# Editing a nanobody against a DUF2249 domain-containing protein

The target is a DUF2249 domain-containing protein from Pseudomonadota.

Target sequence: MQEIDVRGLPPPEPFENIMRTLQKLPAEETLQVLIHREPFPLYEALRNSGYTWQANALEDGSFNILITRAA

Starting nanobody, numbered sequentially along its chain: EVQLVESGGGLVQPGGSLRLSCAASGFISDDYTIGWFRQAPGQEREFVALIYRIGGIKDYEDSAKGRFTISRDNAKNTVYLQMNSLKPEDTGVYFCAAYRFNIESGTRSYYWGQGTQVTVSS

Predicted structure:
Amino acid sequence: MQEIDVRGLPPPEPFENIMRTLQKLPAEETLQVLIHREPFPLYEALRNSGYTWQANALEDGSFNILITRAA
Amino acid sequence: EVQLVESGGGLVQPGGSLRLSCAASGFISDDYTIGWFRQAPGQEREFVALIYRIGGIKDYEDSAKGRFTISRDNAKNTVYLQMNSLKPEDTGVYFCAAYRFNIESGTRSYYWGQGTQVTVSS
Repeated sequence: MQEIDVRGLPPPEPFENIMRTLQKLPAEETLQVLIHREPFPLYEALRNSGYTWQANALEDGSFNILITRAA
Repeated sequence: EVQLVESGGGLVQPGGSLRLSCAASGFISDDYTIGWFRQAPGQEREFVALIYRIGGIKDYEDSAKGRFTISRDNAKNTVYLQMNSLKPEDTGVYFCAAYRFNIESGTRSYYWGQGTQVTVSS
């Protein structure tokens, strides 16, 4: 499992960094993302690109998102 | 080098509308993420709206959702921000911005226009 923390980065950097990391991610691996706000544009991109994800809100208002390729 | 020129700012009453244009020159292509930031006096520049290079997906800051619409005309090398239902808190200098990540060098490049003033006041 690979991890990326994009909290505190201004748009478009969180989106760009996550998508670039996913392009390099091995098919069986999970990417864990920490991000400052709920990233609805990312969800749209993931849906369109054949990924599934699980998002959990954290106590400080940030999100922990696990991303895998769809079966 | 990409040069960005904003236009369409002005003085408008609350509830009014403005359409900002950002004309790009130089090398501009589909691999740029482009959009708008704004800055009020004494504050840091803040995100308003972007069109991501991947999928053309649009992103808005929370207060802009439902009021602002970003669009892109690639044939004219121009990005627009349609701003409706304007509020006094929308007042500021609006900057067009383009972002590119050079994968070979790992370098992030940001290009900014000079800004156009938007004032929402009665």

Every structure and binding outcome here comes from prediction, and none from measurement.

## 1. What comes of changing the binder's serine 105 to threonine?

The modelled interaction stays about the same. Neither side chain at this CDR3 position keeps in touch with the target, so the added methyl group seems to have nothing to act on. The starting design remains the current lead.

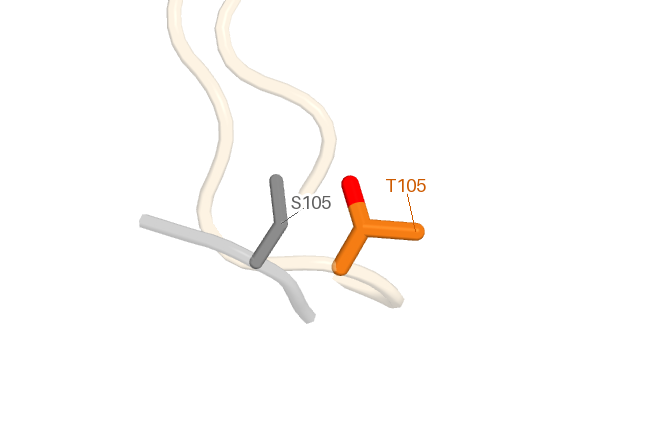
Serine 105 to threonine, with the old binder laid onto the new pose, the old side chain gray and the new one orange; target residues, blue in close-ups, are too distant to appear. These views use one predicted model apiece and draw its polar contacts as dashes; the discussion ignores those that don't recur across predictions.

## 2. What if the binder changes tyrosine 52 to methionine, aspartate 59 to tryptophan and tyrosine 99 to arginine?

This is expected to hurt badly. In the current lead, Tyr52 lies against the target's Pro12, Phe15 and Pro41, and Tyr99 against its Pro12, Glu13 and Glu16. Binder Asp59 touches target Pro41 and forms a salt bridge with Arg37. Aromatic rings stack well on proline, so losing both tyrosines may be costly, but the mutant cannot be placed reliably and no single edit can be blamed.

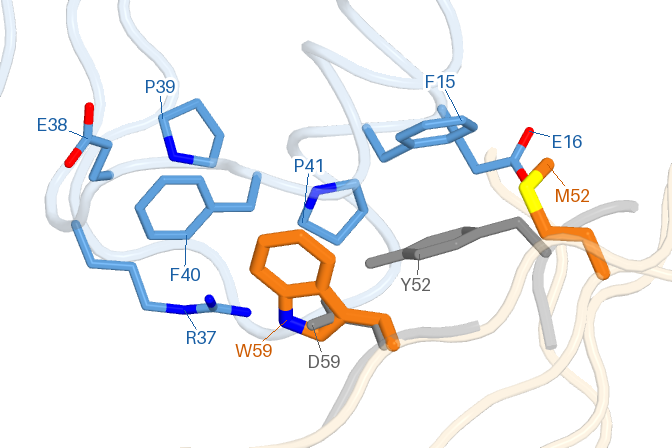
Tyrosine 52 to methionine and aspartate 59 to tryptophan, laid onto the earlier pose beside target Phe15, Arg37 and Pro41.

## 3. How does the binder fare with threonine 33 to tryptophan, isoleucine 57 to asparagine and phenylalanine 101 to aspartate?

The modelled interaction gets much weaker. Before the edits, Thr33 touches target Pro12 and hydrogen-bonds to Glu16, Ile57 covers target Phe15, Pro41, Glu44 and Ala45, and Phe101 rests on target Arg20. Crowding at position 33 or the loss of two nonpolar side chains could be responsible, though the mutant's placement is too uncertain to tell.

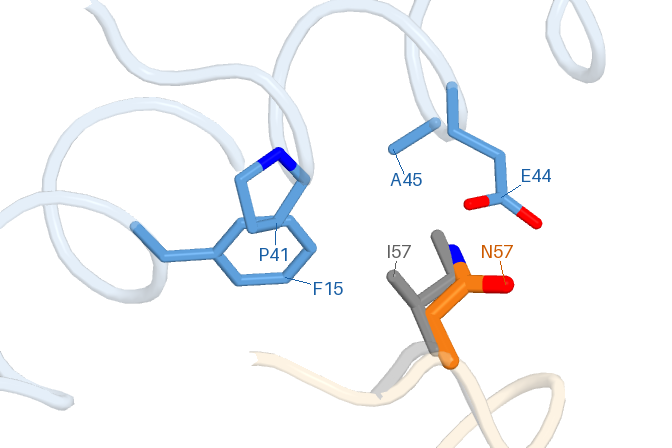
Isoleucine 57 to asparagine, laid onto the earlier pose near target Phe15, Pro41, Glu44 and Ala45.

## 4. What about the binder edits threonine 33 to valine, tyrosine 99 to arginine and phenylalanine 101 to tyrosine?

Together they are expected to hurt. Valine lacks the hydroxyl that Thr33 can offer target Glu16, and arginine replaces the ring lying over target Pro12, Glu13 and Glu16. Position 101, formerly against target Arg20, stays aromatic. No dependable pose emerges, so the lost hydroxyl and ring are only possible causes.

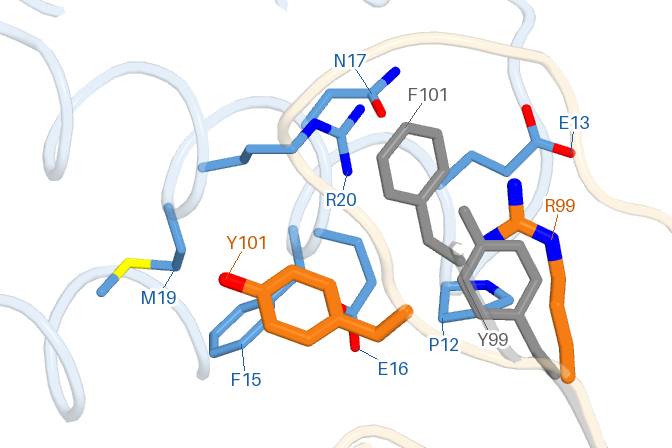
Tyrosine 99 to arginine and phenylalanine 101 to tyrosine, laid onto the earlier pose with target Pro12, Glu13, Glu16 and Arg20.

## 5. What happens with isoleucine 103 to phenylalanine, serine 105 to threonine and arginine 108 to lysine in the binder's CDR3?

The modelled interaction gets stronger, and this mutant becomes the current lead with all three edits. Phe103 reaches target Arg20, whereas Ile103 has no lasting contact. Lys108 preserves the salt bridge to target Glu13 and also packs against it, while Thr105 stays free. Binder Asp59 loses its salt bridge to target Arg37. The new packing plausibly explains the gain, but the edits at 103 and 108 cannot be separated.

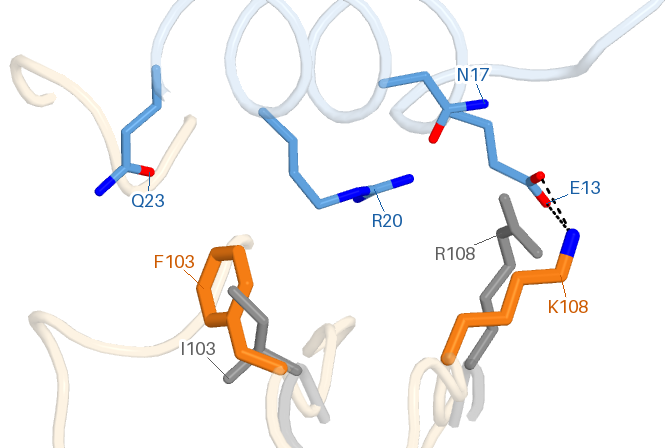
Arginine 108 to lysine and isoleucine 103 to phenylalanine, with target Glu13, Asn17, Arg20 and Gln23.

## 6. What does the binder edit asparagine 102 to serine do?

It is expected to make little difference, and it is not kept. Although its neighbours on both sides touch target Arg20, position 102 holds no steady contact as either asparagine or serine.

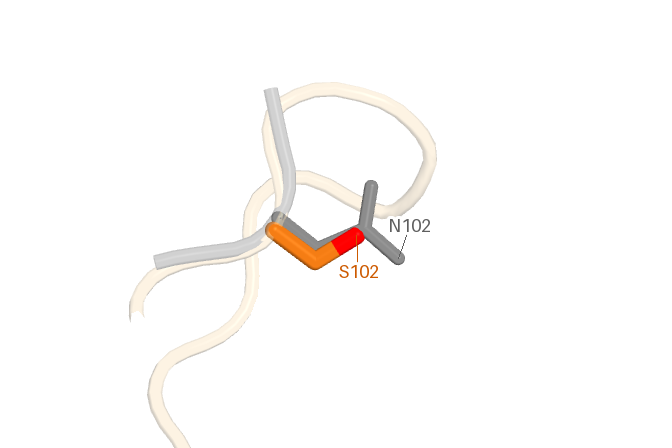
Asparagine 102 to serine, with no target residue near enough to draw.

## 7. How does changing the binder's leucine 50 to valine turn out?

The modelled interaction weakens. Leu50, in CDR2, sits against target Pro11 and Pro12, and valine loses both contacts. Since both side chains are nonpolar, the likely issue is reach: valine is one carbon shorter.

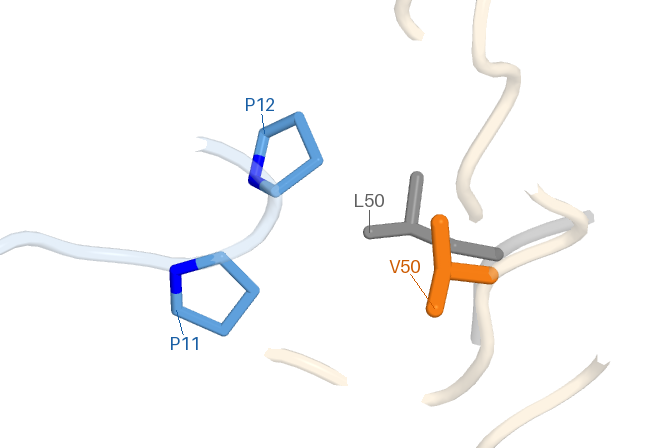
Leucine 50 to valine, beside target Pro11 and Pro12.

## 8. What if the binder combines aspartate 30 to serine, isoleucine 57 to valine and tyrosine 110 to arginine?

The combination is expected to hurt a great deal. In the current lead, Asp30 has no regular partner, Ile57 touches target Pro41, Glu44 and Ala45, and Tyr110 both packs against and hydrogen-bonds to target Glu13. Arginine might seem a natural match for that glutamate, yet the mutant has no trustworthy pose. Disturbed packing at 57 or 110 is a possible cause.

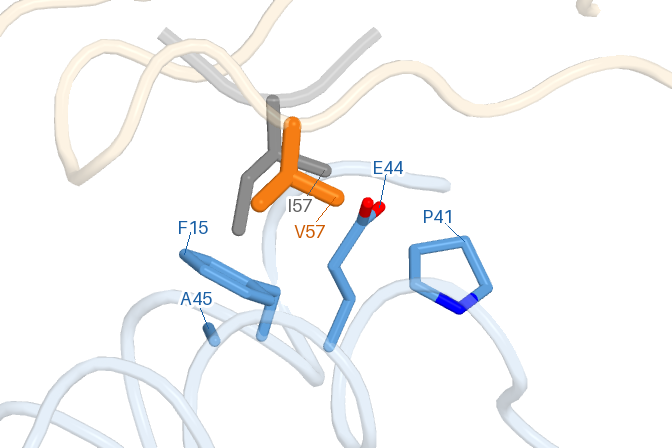
Isoleucine 57 to valine, with target Phe15, Pro41, Glu44 and Ala45.

## 9. What follows from threonine 33 to asparagine, phenylalanine 101 to proline and phenylalanine 103 to methionine in the binder?

The modelled interaction is essentially unchanged, so the current lead stands. Asn33 keeps threonine's contact with target Pro12 and its hydrogen bond to Glu16. Pro101 touches target Glu16 instead of Arg20, while Met103 stays on Arg20. Elsewhere, binder Phe37 meets target Pro10, binder Asp59 regains its salt bridge to target Arg37, and binder Leu50 leaves target Pro11. These gains and losses may roughly cancel.

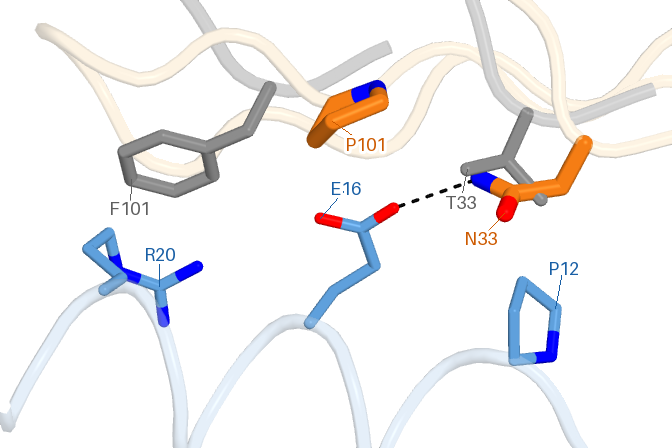
Threonine 33 to asparagine and phenylalanine 101 to proline, with target Pro12, Glu16 and Arg20.

## 10. What is the effect of changing the binder's phenylalanine 101 to leucine?

This edit is expected to help, and the mutant becomes the current lead. Where phenylalanine touches only target Arg20, leucine fits against Glu16, Asn17 and Arg20 and adds a backbone hydrogen bond to Glu16. Binder Phe103 also gains contact with target Met19 and Gln23, plus a backbone hydrogen bond to Arg20. The smaller nonpolar side chain probably lets CDR3 settle more closely along the target helix.

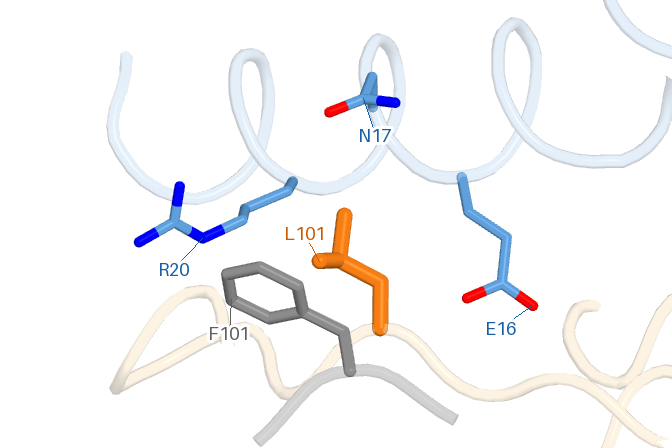
Phenylalanine 101 to leucine, with target Glu16, Asn17 and Arg20.

## 11. How does the binder respond to tyrosine 99 to arginine, phenylalanine 103 to isoleucine and tyrosine 110 to leucine?

Its modelled interaction becomes far weaker. Three aromatic rings go at once: Tyr99 from target Pro12, Glu13 and Glu16, Phe103 from target Met19, Arg20 and Gln23, and Tyr110, which by now only grazes target Glu13. The first two look like the larger losses, but without a reliable pose that remains an inference.

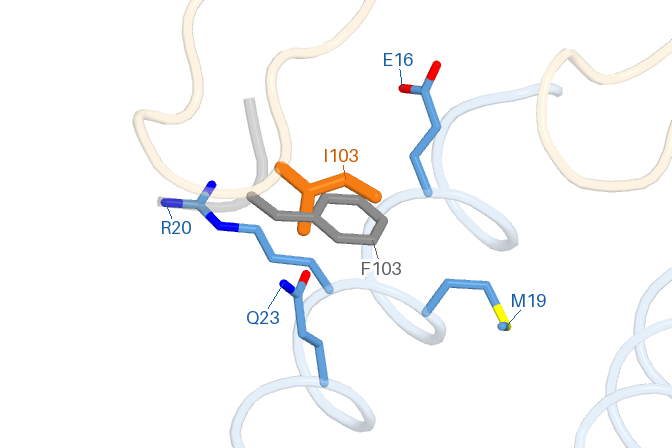
Phenylalanine 103 to isoleucine, with target Glu16, Met19, Arg20 and Gln23.

## 12. What about tyrosine 52 to isoleucine, isoleucine 57 to glycine and arginine 100 to glutamate in the binder?

These edits are expected to hurt severely. They remove the ring on target Pro12, Phe15 and Pro41, and the entire side chain on target Pro41, Glu44 and Ala45. Binder Arg100 only brushes target Glu16, but a glutamate there could repel it. Any of these might contribute, and the mutant's position on the target is unresolved.

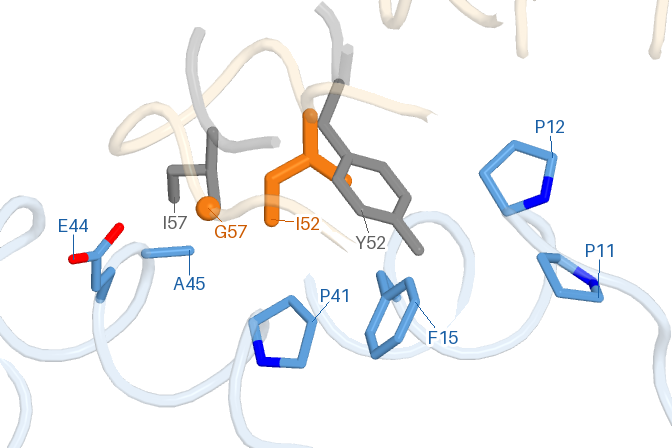
Tyrosine 52 to isoleucine and isoleucine 57 to glycine, with target Pro12, Phe15, Pro41, Glu44 and Ala45.

## 13. What if the binder takes threonine 33 to tyrosine, tyrosine 99 to glutamine and asparagine 102 to tryptophan?

The result is a much weaker modelled interaction. In the current lead, Thr33 and Tyr99 both meet target Pro12 and Glu16, while Asn102 scarcely reaches target Arg20. Enlarging position 33 while removing the ring at 99 may spoil their shared fit, although the new contacts cannot be read with confidence.

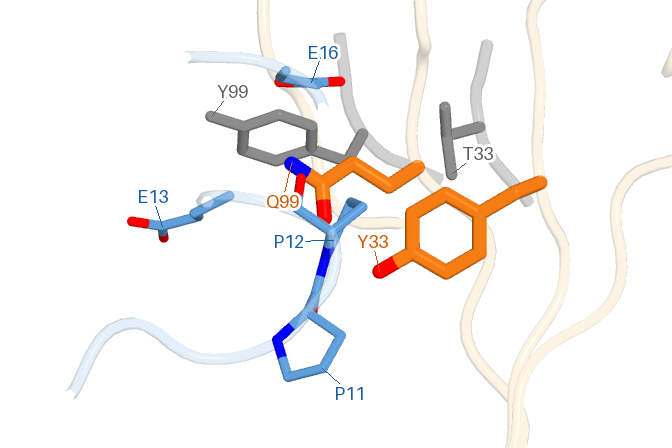
Tyrosine 99 to glutamine and threonine 33 to tyrosine, with target Pro11, Pro12, Glu13 and Glu16.

## 14. What comes of changing the binder's leucine 101 to asparagine?

The modelled interaction weakens sharply. Asparagine only skims target Glu16, Asn17 and Arg20, and the backbone hydrogen bond to Glu16 disappears. Binder Phe103 loses target Met19 and its backbone bond to Arg20, and binder Arg53 stops packing against target Glu16. Restored contacts from binder Ile57 to target Phe15 and binder Asp59 to target Arg37 do not compensate. Leucine and asparagine are similar in size, which suggests that nonpolar character matters here.

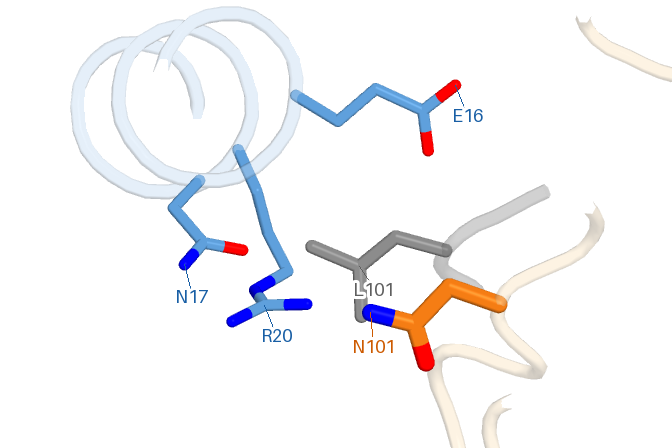
Leucine 101 to asparagine, with target Glu16, Asn17 and Arg20.

## 15. What does the binder edit tyrosine 99 to asparagine do?

It is expected to hurt greatly. Asn99 still touches target Pro12 but gives up Glu13 and Glu16. Packing is also lost between binder Arg53 and target Glu16, and between binder Leu101 and target Asn17. The broad ring appears to span this end of the helix and support its neighbours, which fits the setbacks in every earlier mutant lacking it.

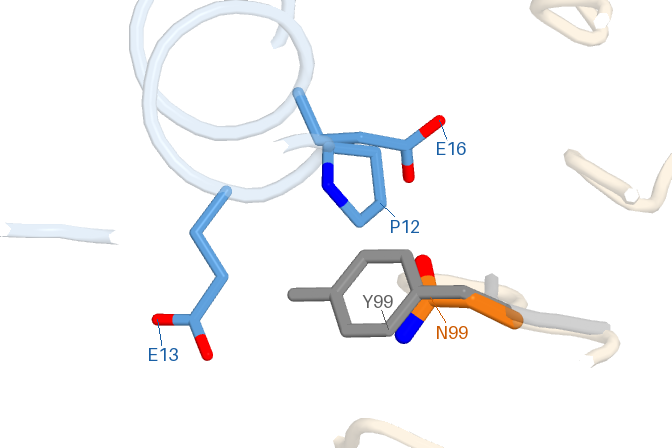
Tyrosine 99 to asparagine, with target Pro12, Glu13 and Glu16.

## 16. How does the binder fare with leucine 50 to lysine, phenylalanine 103 to histidine and threonine 105 to isoleucine?

The modelled interaction gets far weaker. Lysine brings a charge to where Leu50 meets target Pro11 and Pro12, and histidine is more polar than the ring covering target Met19, Arg20 and Gln23. Binder Thr105 has only a glancing contact with target Arg20. Lost nonpolar packing is a reasonable guess, but there is no convincing pose to confirm it.

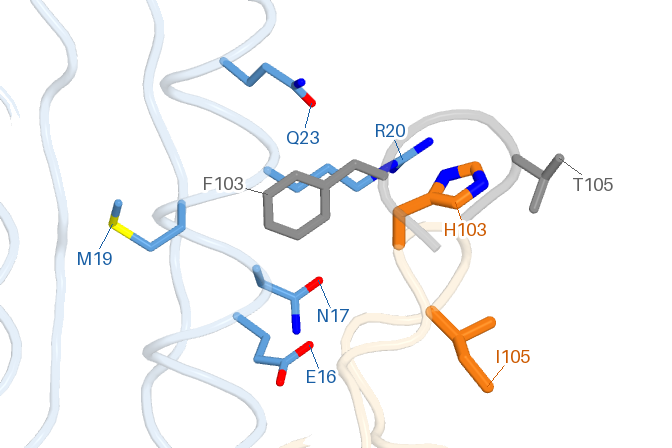
Phenylalanine 103 to histidine and threonine 105 to isoleucine, laid onto the earlier pose near target Met19, Arg20 and Gln23.

## Which design comes out best?

Mutant 10 does, carrying isoleucine 103 to phenylalanine, serine 105 to threonine, arginine 108 to lysine and phenylalanine 101 to leucine. Its modelled interaction is far stronger than the starting design's, and its interface is predicted with moderate confidence.

Final sequence: EVQLVESGGGLVQPGGSLRLSCAASGFISDDYTIGWFRQAPGQEREFVALIYRIGGIKDYEDSAKGRFTISRDNAKNTVYLQMNSLKPEDTGVYFCAAYRLNFETGTKSYYWGQGTQVTVSS

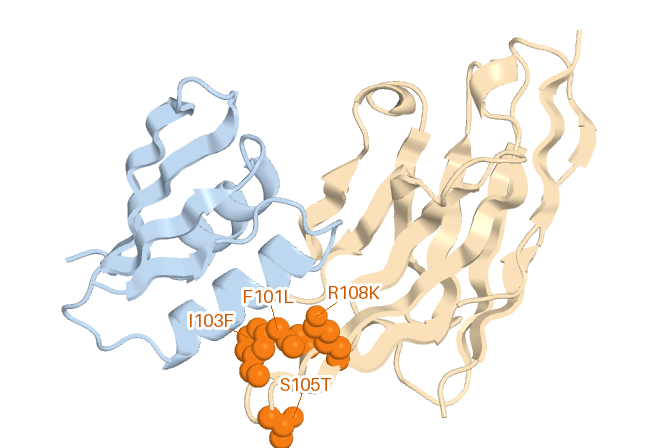
The whole final complex, with the target pale blue, the binder pale orange and the side chains that differ from the start as orange spheres.

## What does this target want from a binder?

The predictions favor a CDR3 that lies closely along the target helix from Glu13 to Gln23. Single edits give the clearest support for a broad ring at binder position 99 and a compact nonpolar leucine at 101. Binder Phe103 extends the contact to target Met19, Arg20 and Gln23, and a positive charge at binder position 108 pairs with target Glu13.

They also favor nonpolar and aromatic cover for the target's Pro11, Pro12, Phe15 and Pro41, supplied by binder Phe47, Leu50, Tyr52, Ile54 and Ile57. Of these, only Leu50 is tested alone, and its reach appears to matter. A small hydrogen-bonding residue at binder position 33 joins Arg53 in engaging target Glu16, while binder Asp62 forms a salt bridge with target Arg37.

The predictions disfavor shortening binder Leu50, removing the ring at 99 or putting polar asparagine at 101. Bulky rings at 33, smaller residues at 57 and replacements for Tyr52 or Tyr110 also look risky, though that evidence comes only from combined edits.